User: My target is alkaline shock protein 23 from Bacillota: MGKEERQNSNYTIMDNEGTGRVQISNEVITIIAGLAATETKGVASMAGNITNELVSRMGIKSLSRGVKVTVENGIVNVDLTLNLDYGYSVPKTCQKVQEKVKTAIENMTGLTVENVNVQIANVMMESGK
The starting design is a 77-residue minibinder: SLPPSQQIPVRFKDKDGNPVTVRVPKSLYDPKSGRFVLSPEDAAYYFFRIREYRPDITYVEFQRLMDEAAEEYRRQQ

The predicted pose of the binder on its target:
């Protein structure tokens, strides 16, 4: 039991005297990661997809399901757990997820991503084709 | 959903240059700071709402749009 859970915190992503300070929370970074992962072809879900208006707001929070983000000295490490669609190459899809998540976080926040670690919980069965 | 009188417009141009308005509840505006105070969930929600129109927007640019809308709202009070 030598490890503690990461504390949720805000990270500064812009600190210019002329433009002021902009901070981003850990939870927003986890949502960015989850969205990028689920937008990758071959990824079925992080959590159940929800299509109605009320559930869509809960769906944003559910995009952080199975996502753990740590930020230390401006360096981001991401752990993801995914369900994949049947019929996609697992190694290739995971590599695309890693690339898309890294790119999304770096482009949206300016932070540097060191590692994106991917775990596969399930590969969806070919149901009805 | 809230009536328009209880919302603050955030105005910007989409990826094609067309004007767009995204409306944010007044309850998220803090008159003491003159800024929106968003929970992480609300921040993500409105960030991605705006990205539906401007997919290239960064979080810094999103925050600036929100601050501009808050400043305009404050000036109208």
């Amino acid at each position: 039991m030598g490890k503690e859970e990461r504390q949720n915190s805000n990270y500064t992503i812009m600190d210019n005297e002329g433009t002021g300070r902009v901070q981003i929370s850990n939870e927003v970074i986890t949502i960015i990661a989850g969205l990028a992962a689920t937008e990758t072809k071959g990824v079925a879900s992080m959590a159940g997809n929800i299509t109605n208006e009320l559930v869509s707001r809960m769906g944003i929070k559910s995009l952080s399901r199975g996502v753990k983000v740590t930020v230390e000295n401006g360096i981001v490490n991401v752990d993801l757990t995914l369900n994949l669609d049947y019929g996609y190459s697992v190694p290739k899809t995971c590599q695309k997820v890693q690339e898309k998540v890294k790119t999304a976080i770096e482009n949206m926040t300016g932070l540097t991503v060191e590692n994106v670690n991917v775990q596969i919980a399930n590969v969806m069965m070919e149901s009805g084709k | 959903s809230l009536p328009p009188s209880q919302q603050i417009p955030v105005r910007f141009k989409d990826k094609d240059g067309n004007p767009v308005t995204v409306r944010v509840p007044k309850s998220l505006y803090d008159p003491k700071s003159g800024r929106f105070v968003l929970s992480p969930e609300d921040a993500a929600y409105y960030f991605f709402r705006i990205r539906e129109y401007r997919p290239d927007i960064t979080y810094v640019e999103f925050q600036r749009l929100m601050d501009e809308a808050a400043e305009e709202y404050r000036r109208q009070q």
How does it sit?

Advisor: Two binder helices form the interface. The first lies against the target's Ile31, Ile32, Leu35 and Met108, with a salt bridge to its Lys61. The second covers the target's strand residues Ile13, Val22 and Ile24. All structures here, and all verdicts on binding, are computed rather than measured.

User: Binder Ala44 touches target Ile31, and binder Val60 touches target Ile13, Met14 and Val22. After Ala44 to Val and Val60 to Met, does binding go down?

Advisor: Yes, predicted binding goes down. Val44 adds target Val28, but Met60 trades target Ile13 and Met14 for Asn16. Binder Tyr59 also leaves target Ile13, so poorer strand packing may be responsible.

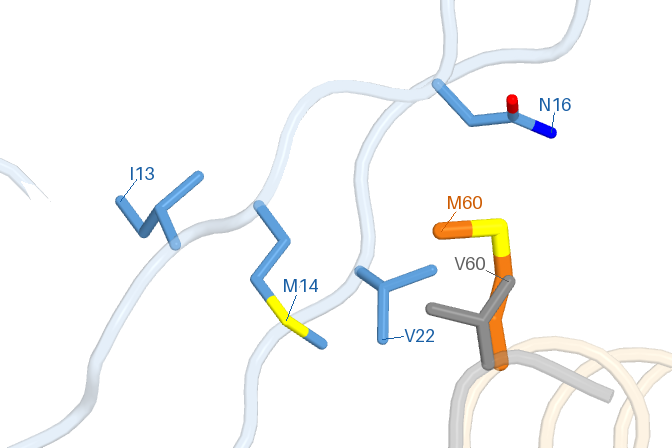
Val60 to Met is shown with target Ile13, Met14, Asn16 and Val22, the old side chain gray, the new orange and the target's residues blue. These views use one predicted model apiece and draw its polar contacts as dashes; the discussion ignores those that don't recur across predictions.

User: Binder Phe47 rests on target Ile32 and Met108, while binder Thr58 grazes target Asn107 and Met108. Quick question: do Phe47 to Met and Thr58 to Asn improve binding?

Advisor: No, this design is predicted to bind worse. Both new residues meet target Met108, but position 47 loses target Ile32, which a broad ring may cover better.

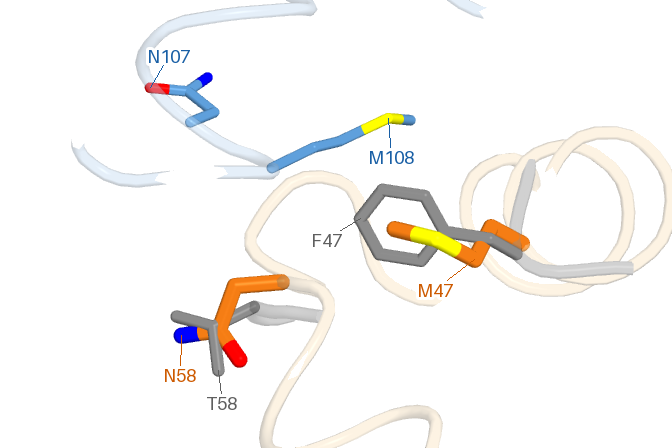
Phe47 to Met and Thr58 to Asn appear beside target Asn107 and Met108, with the old binder laid onto the new pose.

User: Binder Ala44 meets target Ile31. Binder Tyr59 contacts target Ile13, Ile24 and Val28, and shares a backbone hydrogen bond with target Met108. Determine whether binding rises after Ala44 to Met and Tyr59 to Val.

Advisor: No, predicted binding falls sharply, and no reliable pose emerges. Crowding at 44 or losing the ring at 59 could be the cause.

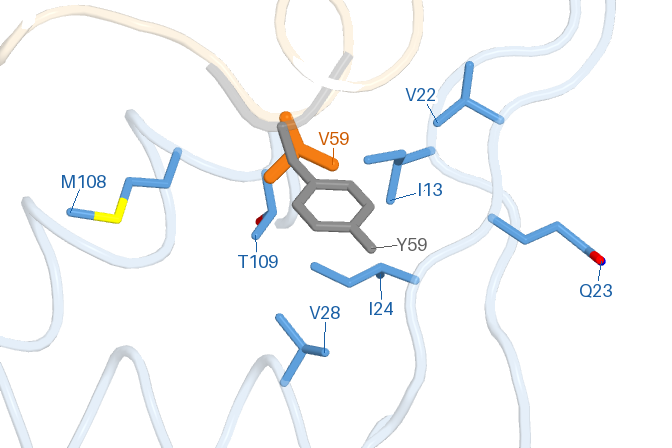
Tyr59 to Val is overlaid on the parent pose near target Ile13, Ile24 and Met108.

User: Binder Glu41 forms the salt bridge to target Lys61, and binder Gln63 touches target Val22. Do Glu41 to Asp and Gln63 to His give better affinity than the parent sequence has?

Advisor: No, much poorer computed affinity. Both keep their neighbors, but the bridge disappears, plausibly because Asp is too short. A new bridge from binder Asp42 to target Arg57 does not compensate.

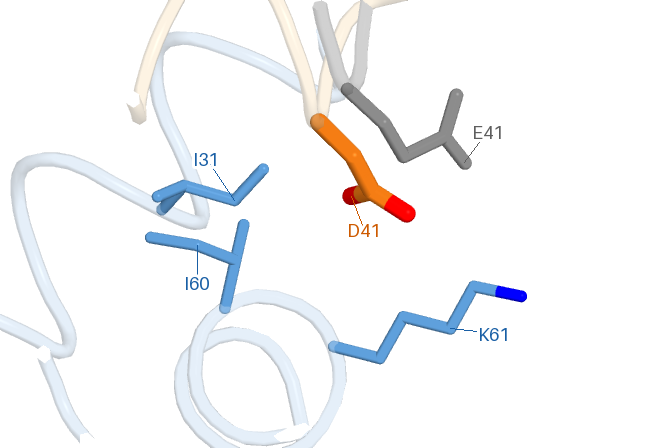
Glu41 to Asp is shown with target Ile31, Ile60 and Lys61.

User: Binder Tyr45 leans on target Ile60, and binder Arg51 on target Met108. Would I regret ordering Tyr45 to Phe with Arg51 to Met?

Advisor: Probably; expected binding gets far worse. The binder cannot be placed reliably, so contacts offer no explanation.

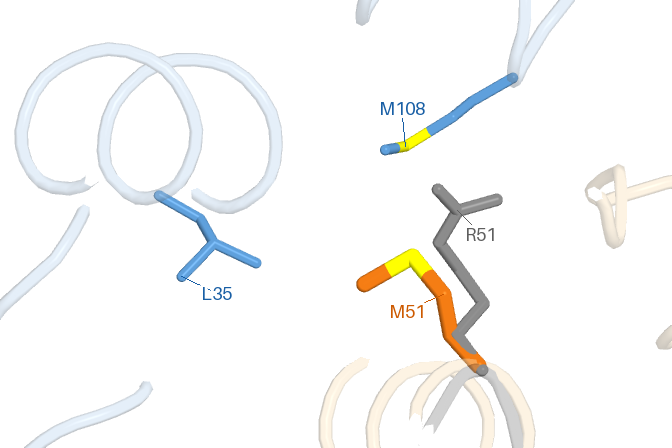
Arg51 to Met is overlaid on the parent pose near target Leu35 and Met108.

User: Binder Phe47 and Arg51 both touch target Met108, and the ring also meets target Ile32. After Phe47 to Tyr and Arg51 to Ser, does binding go down?

Advisor: No, predicted binding goes up instead, and both substitutions enter the parent sequence. Tyr47 keeps the ring's contacts, Ser51 has no steady partner, and binder Ala44 gains target Val28 and Ile32. Shedding the long Arg may let the helix settle, though neither change is isolated.

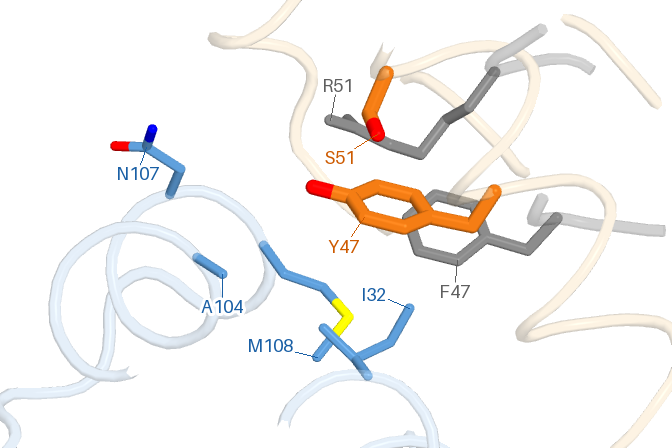
Phe47 to Tyr and Arg51 to Ser appear with target Ile32, Ala104, Asn107 and Met108.

User: Binder Glu41 now touches target Ile31 and Ile60, bridges to its Lys61 and lies near its like-charged Glu27. Binder Ala44 meets target Val28, Ile31 and Ile32. Do Glu41 to Trp and Ala44 to Ile improve binding?

Advisor: No, modelled binding is far worse, with no dependable pose. Trp cannot form the salt bridge, and both larger residues may crowd the interface.

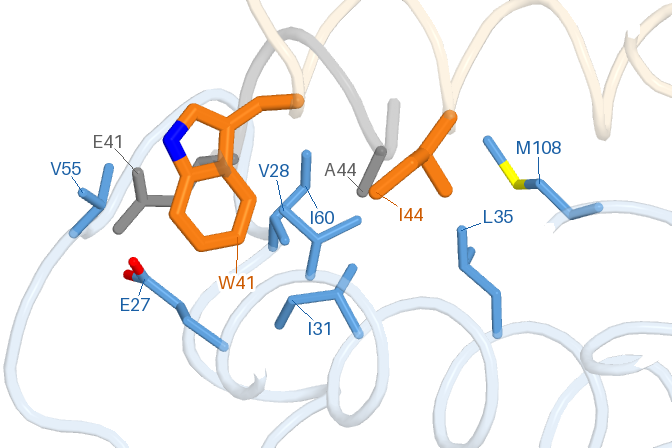
Glu41 to Trp and Ala44 to Ile appear with target Glu27, Val28, Ile31 and Ile60.

User: Binder Tyr47 covers target Ile32 and Met108, while binder Asp56, in a loop, brushes target Asn107. Determine whether binding rises after Tyr47 to Leu and Asp56 to Ser.

Advisor: No, it falls steeply in the prediction. Both retain those neighbors, but binder Ala44 loses target Val28 and Ile32, and binder Pro55 loses a backbone hydrogen bond to target Asn107. The ring may help seat the surrounding residues.

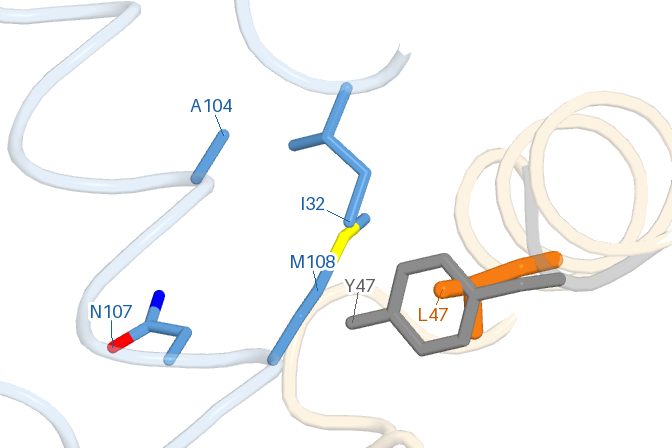
Tyr47 to Leu is shown with target Ile32, Ala104, Asn107 and Met108.

User: Binder Tyr45 contacts target Ile60, and binder Phe48 contacts target Ile32, Leu35 and Glu39. Do Tyr45 to Leu and Phe48 to Val give better affinity than the parent sequence has?

Advisor: Yes, better predicted affinity, and both carry forward. Leu45 only grazes target Ile60, and Val48 keeps just target Leu35. The reduced contacts do not explain the gain; perhaps smaller hydrophobic residues fit more easily here.

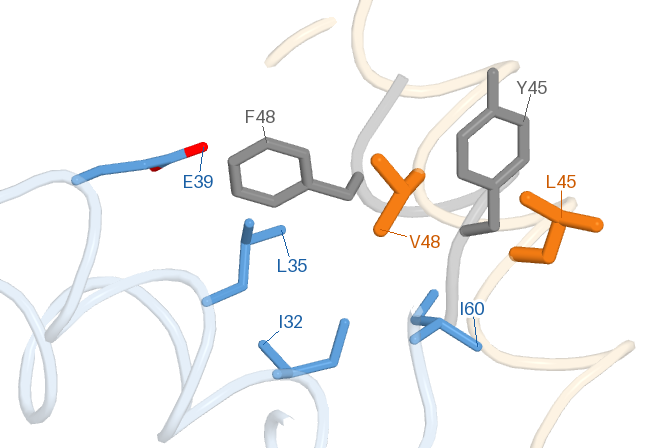
Tyr45 to Leu and Phe48 to Val appear with target Ile32, Leu35, Glu39 and Ile60.

User: Binder Glu41 pairs with target Lys61, and binder Tyr59 now nestles among target Ile13, Val22, Ile24 and Met108. Would I regret ordering Glu41 to Lys with Tyr59 to His?

Advisor: Probably; computed binding gets much worse, and placement is uncertain. Lys may repel target Lys61, while the smaller, more polar His may suit that hydrophobic patch poorly.

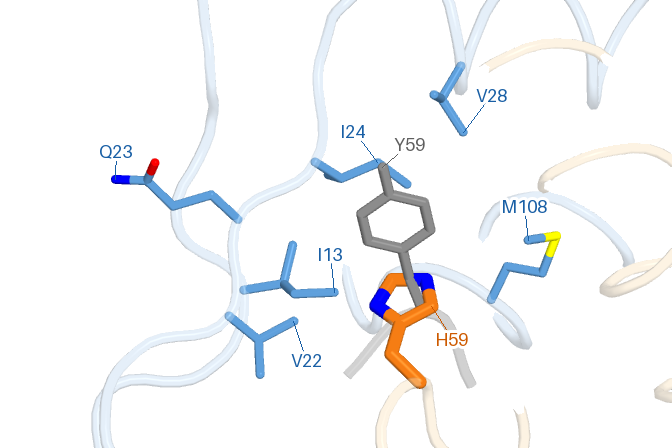
Tyr59 to His is shown with target Ile13, Val22, Ile24 and Met108.

User: Binder Tyr59 occupies that same patch, and binder Tyr47 spans target Ile32 and Met108. After Tyr47 to Ile and Tyr59 to Phe, does binding go down?

Advisor: Yes, predicted binding drops greatly, leaving no trustworthy pose. Losing the ring at 47 or the hydroxyl at 59 could matter, although Phe could still make the backbone hydrogen bond.

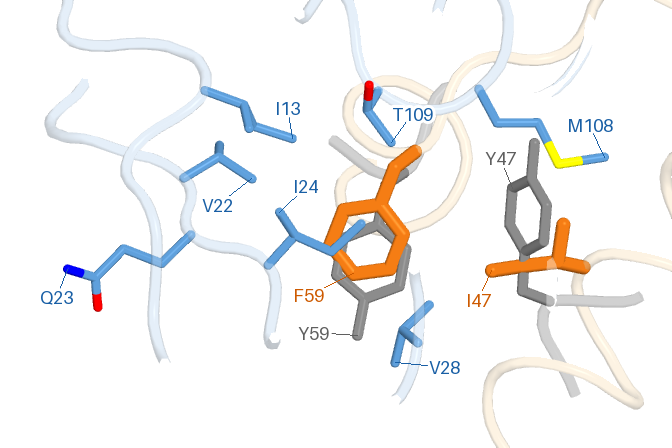
The design with Tyr47 to Ile and Tyr59 to Phe is shown around target Ile13, Val22, Ile24 and Met108.

User: Binder Glu41 touches target Ile60 and Lys61, and binder Ala44 touches target Ile31. Do Glu41 to Ile and Ala44 to Gly make it bind better?

Advisor: No, it is expected to bind far worse, without a clear pose. Ile removes the charge, and flexible Gly may weaken the helix.

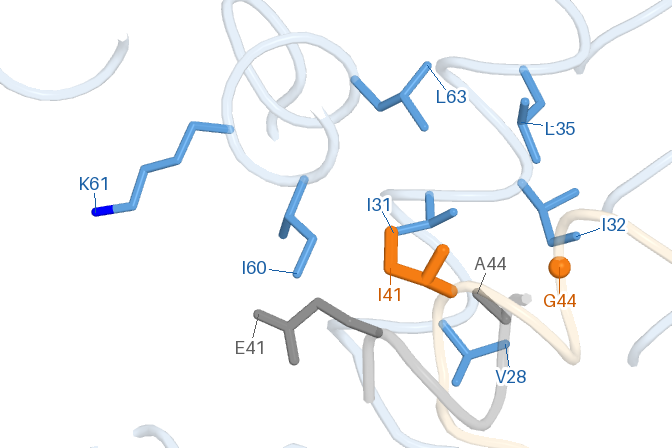
Glu41 to Ile and Ala44 to Gly appear with target Ile31, Ile60 and Lys61.

User: Binder Glu41 bridges to target Lys61, while binder Asp56 now lacks a steady partner. Determine whether binding rises after Glu41 to Lys and Asp56 to Ser.

Advisor: No, modelled binding falls sharply. The pose is unresolved, but reversing the charge beside target Lys61 is again a plausible cause.

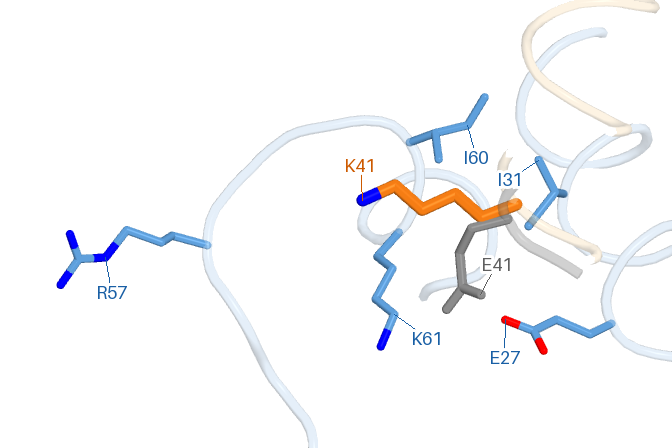
Glu41 to Lys is shown with target Glu27, Arg57, Ile60 and Lys61.

User: Binder Tyr47 rests on target Ile32 and Met108, and binder Asp56 remains free of the target. Do Tyr47 to Leu and Asp56 to Asn beat the parent sequence's affinity?

Advisor: No, predicted affinity is much poorer. Leu47 keeps those neighbors and Asn56 skims target Asn107, but binder Tyr59 and Gln63 lose packing against target Met108 and Val22, respectively. This again suggests a role for the ring, although position 56 changes in both Leu47 designs.

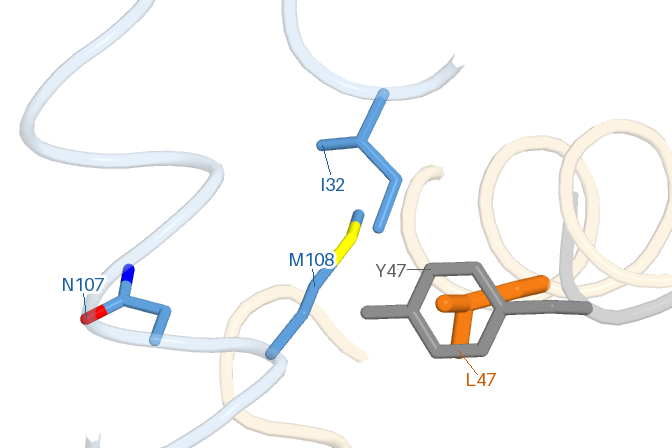
Tyr47 to Leu is shown with target Ile32, Asn107 and Met108.

User: Binder Ala44 meets target Ile31, and binder Arg64 now forms a salt bridge with target Asp15. Would I regret ordering Ala44 to Pro with Arg64 to Val?

Advisor: Probably; expected binding is far worse, with no convincing placement. Pro may disrupt the first helix, and Val cannot keep the bridge.

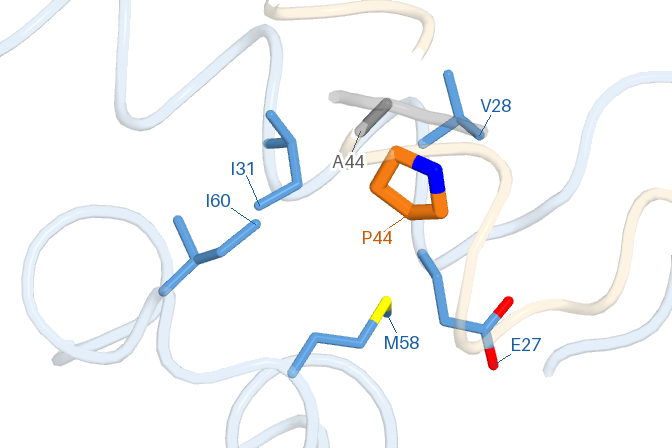
Ala44 to Pro is shown with target Glu27, Val28 and Ile31.

User: Binder Glu41 contacts target Ile60 and Lys61, and binder Ile57 brushes target Asn107. After Glu41 to Val and Ile57 to Met, does binding go down?

Advisor: Yes, computed binding goes far down. No reliable pose shows why, though losing the salt bridge would fit the other substitutions at 41.

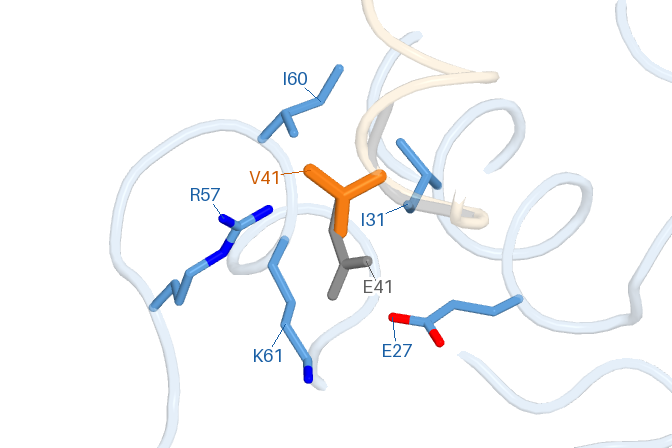
Glu41 to Val is overlaid on the parent pose near target Glu27, Ile60 and Lys61.

User: Which design comes out best, and what does this target want?

Advisor: The best carries Tyr45 to Leu, Phe47 to Tyr, Phe48 to Val and Arg51 to Ser, and is predicted to bind far better than the start. Its sequence is: SLPPSQQIPVRFKDKDGNPVTVRVPKSLYDPKSGRFVLSPEDAALYYVRISEYRPDITYVEFQRLMDEAAEEYRRQQ

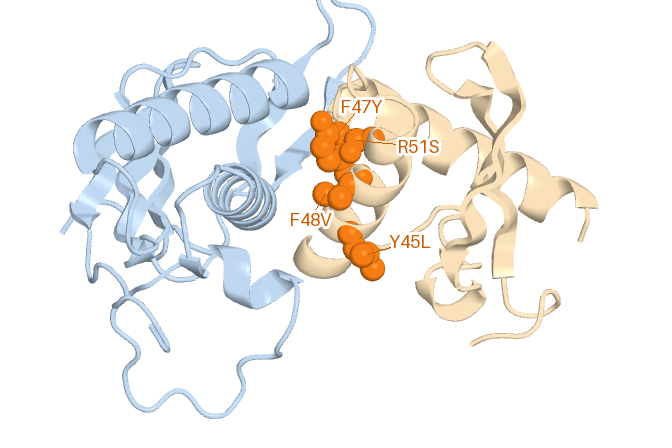
The final complex shows the target in pale blue and the binder in pale orange, with side chains that differ from the start as orange spheres.

On the binder's first helix, the predictions favor Glu41 reaching target Lys61, a small Ala44 against target Ile31, and an aromatic Tyr47 across target Ile32 and Met108. Smaller residues suit its flank: Leu45, Val48 and Ser51. On the second helix, they favor keeping Tyr59 and Val60 against the target's hydrophobic strands, and a positive Arg64 near target Asp15.

They argue against shortening, neutralizing or reversing the charged side chain at 41, placing bulk or helix breakers at 44, and replacing the tyrosines at 47 and 59. Because every design changes two residues together, each single-position preference remains an inference.